The target was a DUF3168 domain-containing protein from Sphingomonas, possibly a single domain of it. The site lay mostly on strands, with adjoining loops and one helix position.

Target sequence: MSMTADLRDRLKAAKVAGGRVFRDEATQGAALPYVILLTASDPRPSTYDGRQALRETRVQFDVYAASRGDADAVADALIAEAEPAGAVGQTRFSRSFVNSSRNRSDKPASGGTTFITSLDLMVWHQPAV

Starting minibinder, 63 residues: MDEKIAEAERRIRGAKTMRRLNRHLRAMAKDYPRMTPEQQERAFSIADEGILEGNEERRRRNR

A model of the two together, with the target as the first chain:
């Protein structure tokens, strides 16, 4: 199906953020910590001749957590799981690398602070088989 | 095509930053559809090993 669905599944299977890994948006009321995956750009289409393309996709991850330490730990686990090459579902991942990382927090008028780590990974991949 | 892959490997392994490494990866990837399956496996391995080396060097420099 899509590379980002396979990447989400990879992170969920590894229990990154306790398996609370979502594409595009979290379910209402999701417990902390959780991770949102966003594709910064659309995947390139395959060629008509059936040849597989080696592709680069920028994938953004937003890690939400109840503390800075938890956000850091989830981000570290995410990177460790996403960096190695491997086949997952319909995707053969090459290695990925962190393009950038940014920390921020969100303090609502009531309630506690949410700590956020935004990661951009460059993900090299091709269709499996 | 073998010569182009060898040149790509030299540029990727010689890249001093992840940005330069990624530029060379993109250049190699443009030729990927015209490669034989064996050449594609070689190119995939070059990308895999190149990024691994780049990630390790980045960690040494930053931490």
């Amino acid at each position: 199906m899509s590379m980002t669905a396979d990447l989400r599944d990879r992170l969920k299977a590894a229990k990154v953020a306790g398996g609370r890994v979502f594409r595009d948006e979290a379910t209402q009321g999701a417990a902390l910590p959780y991770v949102i995956l966003l594709t910064a750009s659309d995947p390139r289409p395959s060629t008509y001749d059936g040849r597989q393309a080696l592709r680069e996709t920028r994938v953004q991850f937003d890690v939400y957590a109840a503390s800075r330490g938890d956000a850091d730990a989830v981000a570290d686990a995410l990177i460790a799981e996403a960096e190695p090459a491997g086949a997952v579902g319909q995707t053969r991942f090459s290695r990925s690398f962190v393009n950038s990382s940014r920390n921020r927090s969100d303090k609502p008028a009531s309630g506690g602070t949410t700590f956020i780590t935004s990661l951009d990974l460059m993900v090299w991949h091709q269709p499996a088989v | 095509m073998d010569e182009k892959i060898a040149e790509a490997e030299r540029r990727i392994r010689g890249a001093k930053t992840m940005r330069r490494l990624n530029r060379h990866l993109r250049a190699m990837a443009k030729d990927y559809p015209r490669m034989t399956p064996e050449q594609q496996e070689r190119a995939f391995s070059i990308a895999d090993e190149g990024i691994l080396e780049g990630n390790e060097e980045r960690r040494r420099r930053n931490r």

The binder's second and third helices covered the target's nonpolar L54, F97 and W124, and formed salt bridges with its E56, E83, R92 and R95. All structures and binding effects described here were computed from modelled interfaces, and none was measured. Replacements always refer to the binder, and each variant was compared with the working design, the best up to that point.

Y32L with I51R was predicted to impair binding severely. Y32 had hydrogen-bonded to the target's Q126, while I51 had rested against its R95, F97 and W124. The variant could not be placed reliably. Losing the hydroxyl or pushing a charge into that greasy patch could each have been responsible.

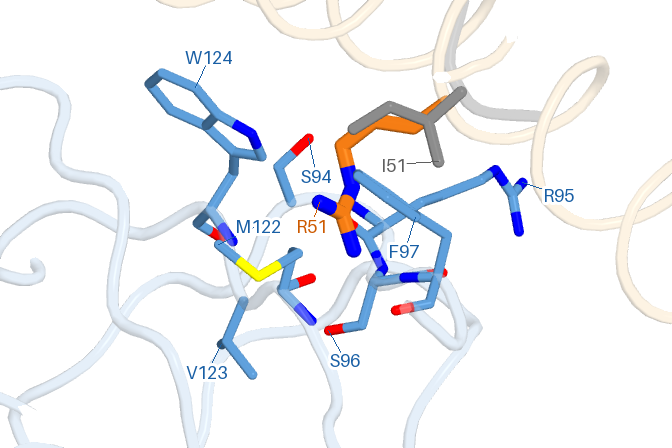
I51R laid onto the earlier pose near target R95, F97 and W124, with the old side chain gray, the new orange and target residues blue. Throughout, dashed lines are the polar contacts of just the one model drawn; only those that persist from model to model count as bonds in the text.

L25I with I51Y was expected to give a much weaker binder. Both original residues had touched the target's W124, and again no dependable binding mode emerged. Tyrosine may have been too bulky for the space I51 filled, though the replacements were not separated.

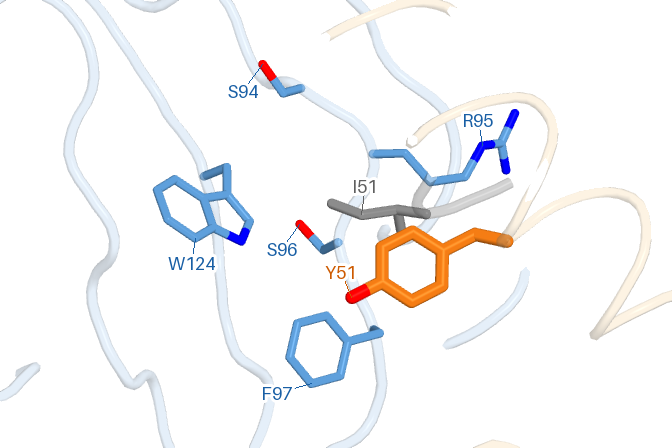
I51Y beside target R95, F97 and W124.

F44H was computed to be unfavorable. The phenylalanine had spanned the target's L54, R92, F93, S94 and Q126, whereas histidine kept only R92. The smaller, more polar ring probably covered this surface less well.

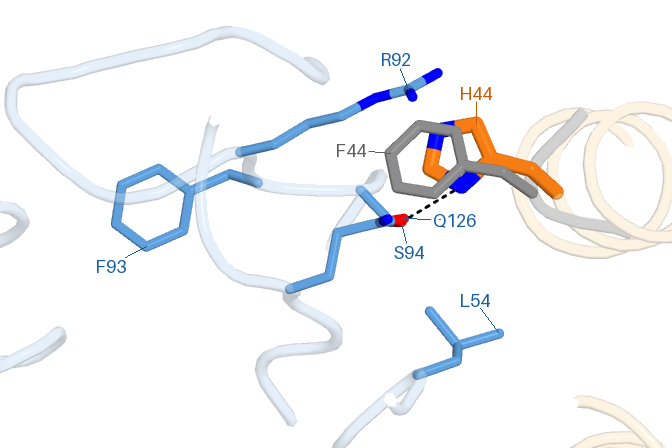
F44H among target L54, R92, F93, S94 and Q126.

R26V with A29V was predicted to be neutral. V26 gave up a salt bridge to the target's E56 but still touched W124, and V29 met L54 and W124 as alanine had. Either the bridge mattered little or the added nonpolar surface offset its loss.

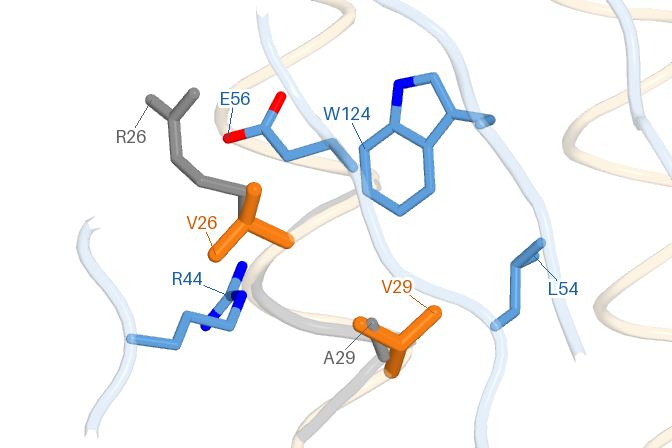
A29V and R26V near target L54, E56 and W124.

For N55Q, predicted binding was essentially unchanged. Asparagine had hydrogen-bonded to the backbone of the target's S96, and the longer glutamine bonded to E83 instead, still touching F97. One polar contact apparently substituted for another.

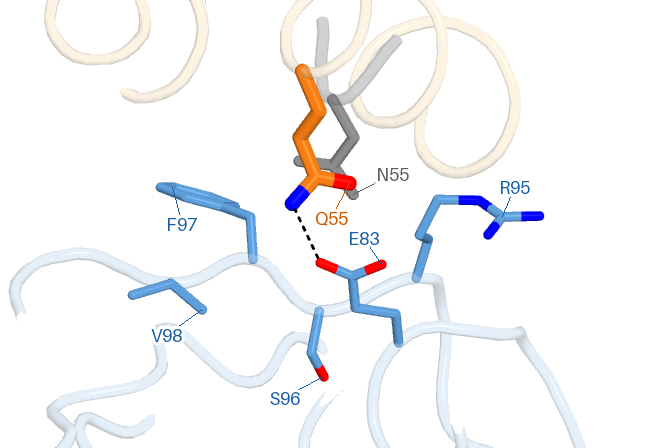
N55Q with target E83, S96 and F97.

Pairing R26V with P33I was also computed to be neutral. The bridge to the target's E56 again disappeared, and binder position 33 traded a backbone hydrogen bond to the target's R51 for nonpolar contact with it. Neither polar interaction seemed essential here.

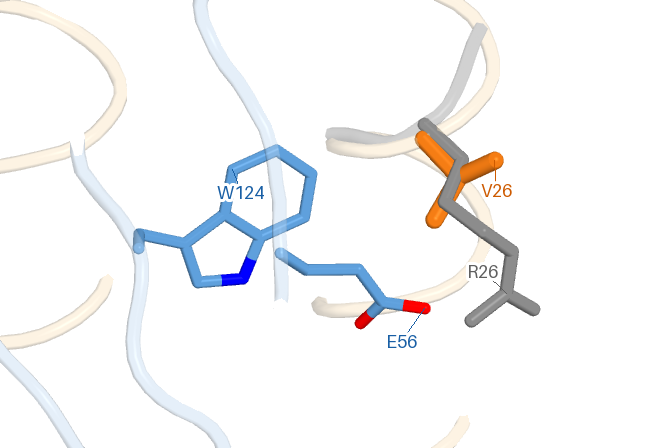
R26V beside target E56 and W124.

R34G had no appreciable predicted effect. Neither arginine nor glycine contacted the target consistently, so there was little at the interface to lose.

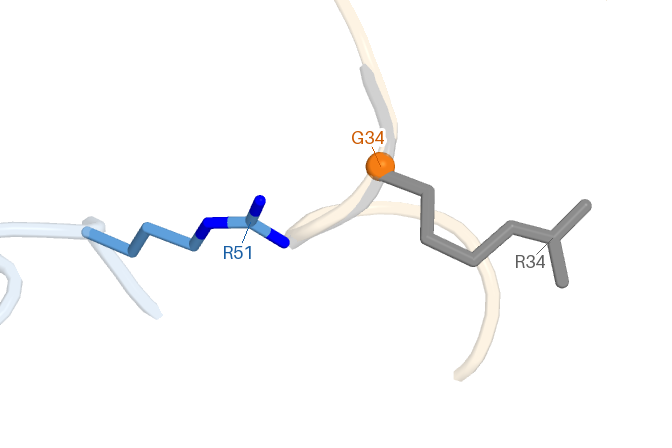
R34G near target R51.

A29L with R34V was expected to bind about as well as the working design. L29 kept alanine's contacts with the target's L54 and W124, and position 34 stayed off the interface. The binder's Y32, F44 and I51 lost some contact, suggesting that leucine fitted only with small adjustments nearby.

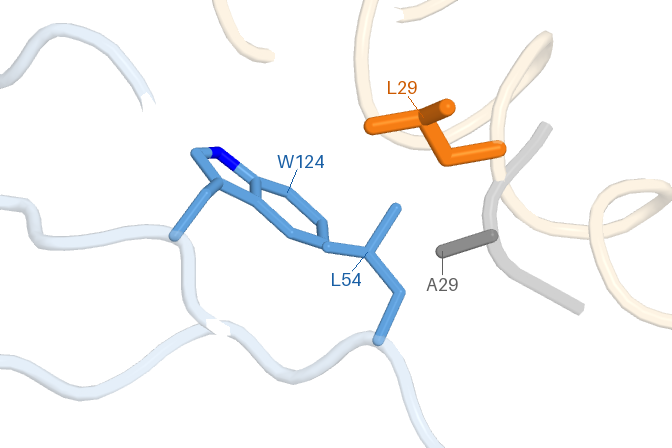
A29L against target L54 and W124.

M35Y was predicted to be neutral. This binder loop position had no lasting target contact with either side chain, so the ring added nothing evident.

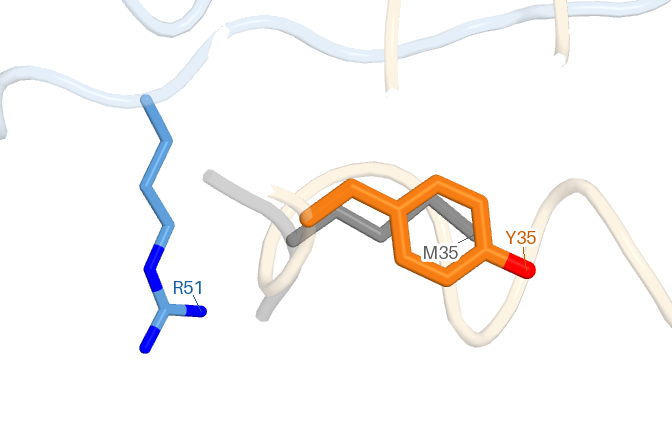
M35Y near target R51.

N22F was predicted to be deleterious. Asparagine, in the second helix, had hydrogen-bonded to the target's E56 and W124. Phenylalanine lay against F97 and W124 but could form neither bond, and the binder's I51 lost touch with F97. New contacts elsewhere apparently did not compensate.

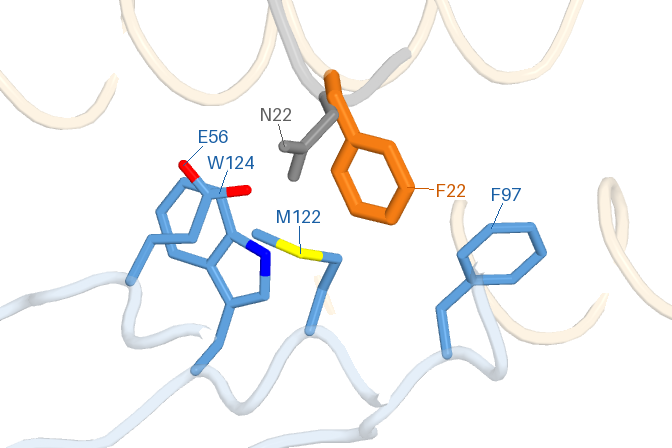
N22F among target E56, F97 and W124.

L25I with L52K was predicted to improve binding, and became the working design. I25 touched the target's W124 as leucine had, and K52 stayed against R95 despite their like charges. These contacts did not explain the gain or show which replacement supplied it. The tolerance of I25 did point to I51Y as the likelier problem in their earlier pairing.

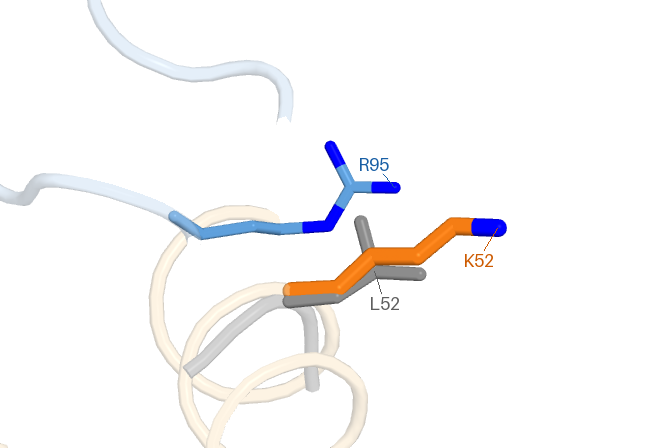
L52K beside target R95.

N22D with A47V was computed to be favorable, and both were carried forward. In the third helix, A47 had only grazed the target's S94, whereas valine reached W124, plausibly filling a gap. D22 retained the hydrogen bond to W124 and contact with F97, but replaced the bond to E56 with a close approach of like charges. The benefit could not be assigned to either alone.

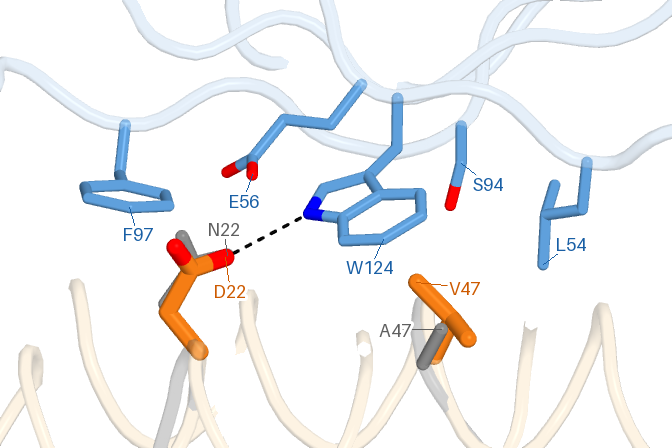
N22D and A47V around target E56, S94, F97 and W124.

D22L with E41D was predicted to be strongly deleterious. D41 preserved the salt bridge to the target's R92, while L22 kept F97 but lost the hydrogen bond to W124. Together with N22F, this suggested that position 22 needed a hydrogen-bond acceptor for the indole NH, although shortening residue 41 may have contributed.

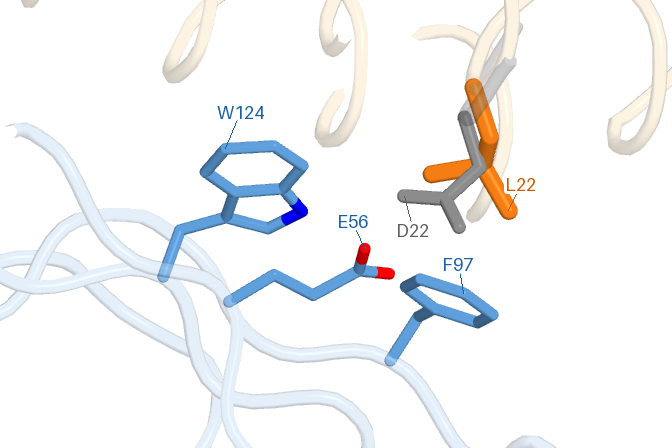
D22L near target E56, F97 and W124.

N55K was expected to make a weaker binder. Lysine exchanged the bond to the target's S96 backbone for a salt bridge with E83, but the binder's R59 lost its own bridge to E83, and F44 and I51 lost some nonpolar contact. Since glutamine had been tolerated without the S96 bond, competition between positive charges seemed the likelier cause.

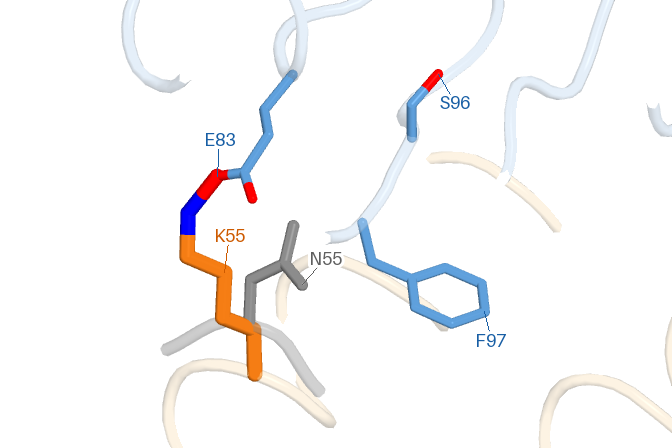
N55K with target E83, S96 and F97.

R26Y was computed to be highly unfavorable. Tyrosine lost the bridge to the target's E56, stayed on W124 and reached the target's R44. Valine had lost that bridge without evident cost, so the ring's bulk may have been at fault. Alternatively, arginine may have become more important once the binder's D22 sat close to E56.

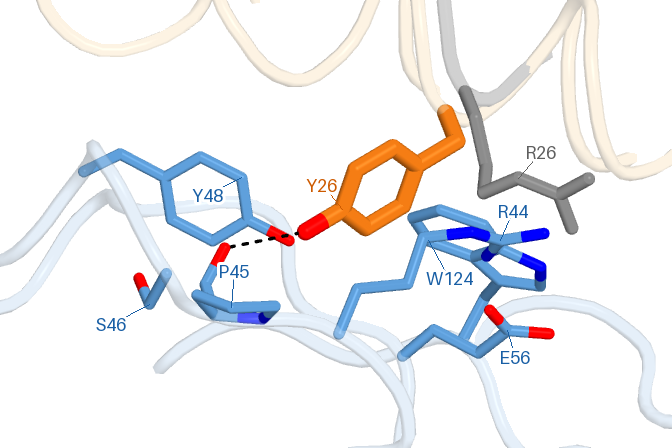
R26Y near target R44, E56 and W124.

I25W with R58H was predicted to weaken binding sharply. I25 had leaned on the target's W124 and R58 had paired with its E83, but the variant's position on the target was uncertain. Crowding by tryptophan and loss of the charge pair were both plausible causes.

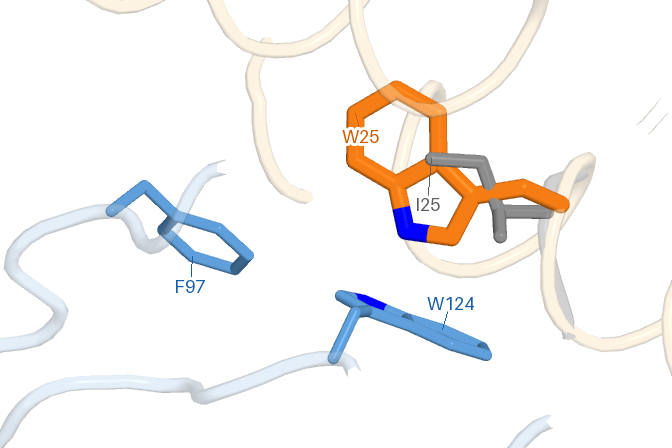
I25W beside target F97 and W124.

I25L with V47Y was expected to be a far weaker binder. L25 still touched the target's W124, and Y47 reached both L54 and W124, yet the binder's D22 lost its hydrogen bond to W124 and I51 lost contact with it. Because leucine had served at position 25 before, tyrosine crowding its neighbors was the likelier explanation.

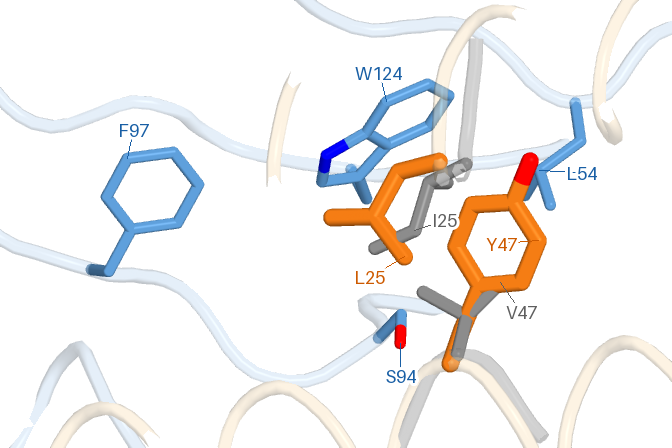
V47Y and I25L near target L54, F97 and W124.

D48V was predicted to be beneficial and joined the working design. Aspartate had formed a salt bridge with the target's R95. Valine instead nestled against A85, S94 and R95, with a backbone hydrogen bond to R95, while the binder's N55 gained a bond to E83. A close nonpolar fit was apparently worth more here than the charge pair.

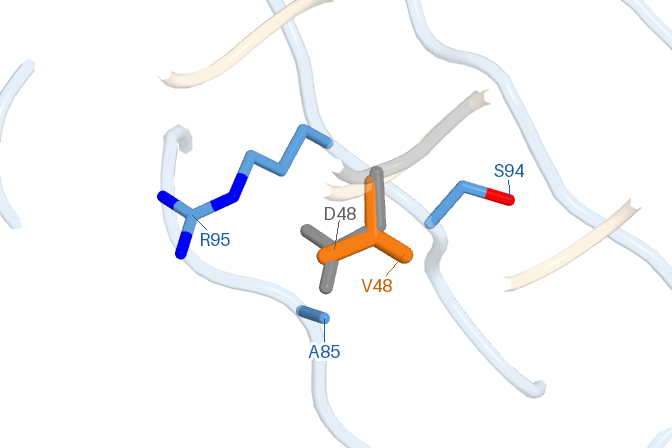
D48V against target A85, S94 and R95.

M18I with L21K was predicted to impair binding greatly. M18 had touched the target's F97, while L21 had made no regular target contact, and the variant yielded no trustworthy complex. Isoleucine may have lacked methionine's reach, or lysine may have disturbed the binder's own core.

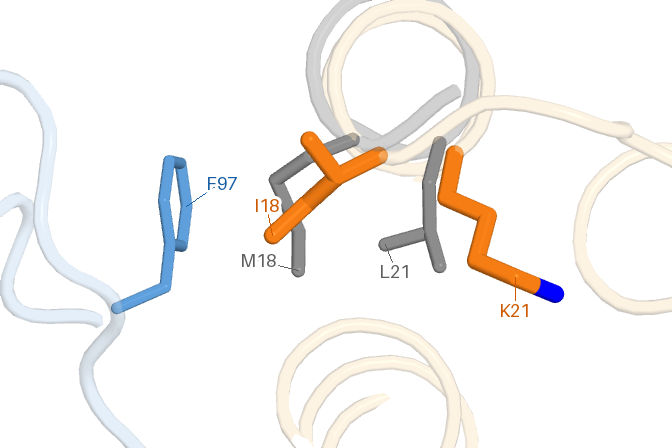
M18I and L21K laid onto the earlier pose near target F97.

The best design overall carried N22D, L25I, A47V, D48V and L52K. Its interface was modelled with confidence, and it was predicted to bind far better than the starting design.

Final sequence: MDEKIAEAERRIRGAKTMRRLDRHIRAMAKDYPRMTPEQQERAFSIVVEGIKEGNEERRRRNR

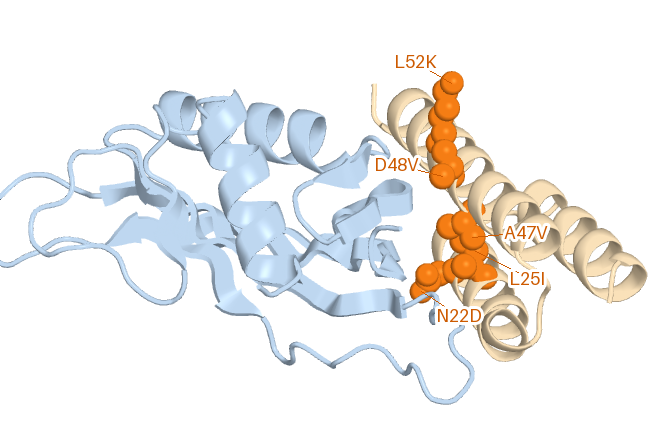
The final complex, with the target pale blue, the binder pale orange and side chains differing from the start as orange spheres.

The predictions favored a snug nonpolar cover over the target's L54, F97 and W124. On the binder, that meant medium aliphatic residues at 25 and 51, valine at 47, methionine at 18 and phenylalanine at 44, although several of these preferences rested on paired replacements. Valine at 48 suited the target's A85, S94 and R95 better than aspartate did.

Around this core, the favored designs had a small hydrogen-bond acceptor at binder position 22 for the target's W124, and a neutral amide rather than lysine at 55. They also retained Y32, E41 and R59, facing the target's Q126, R92 and E83 respectively, and R26, facing its E56. Binder positions 29 and 33 to 35 tolerated change without predicted gain. The main thing to avoid was a new aromatic side chain near the target's W124: every variant placing one at binder position 22, 25, 26, 47 or 51 was predicted to bind more weakly.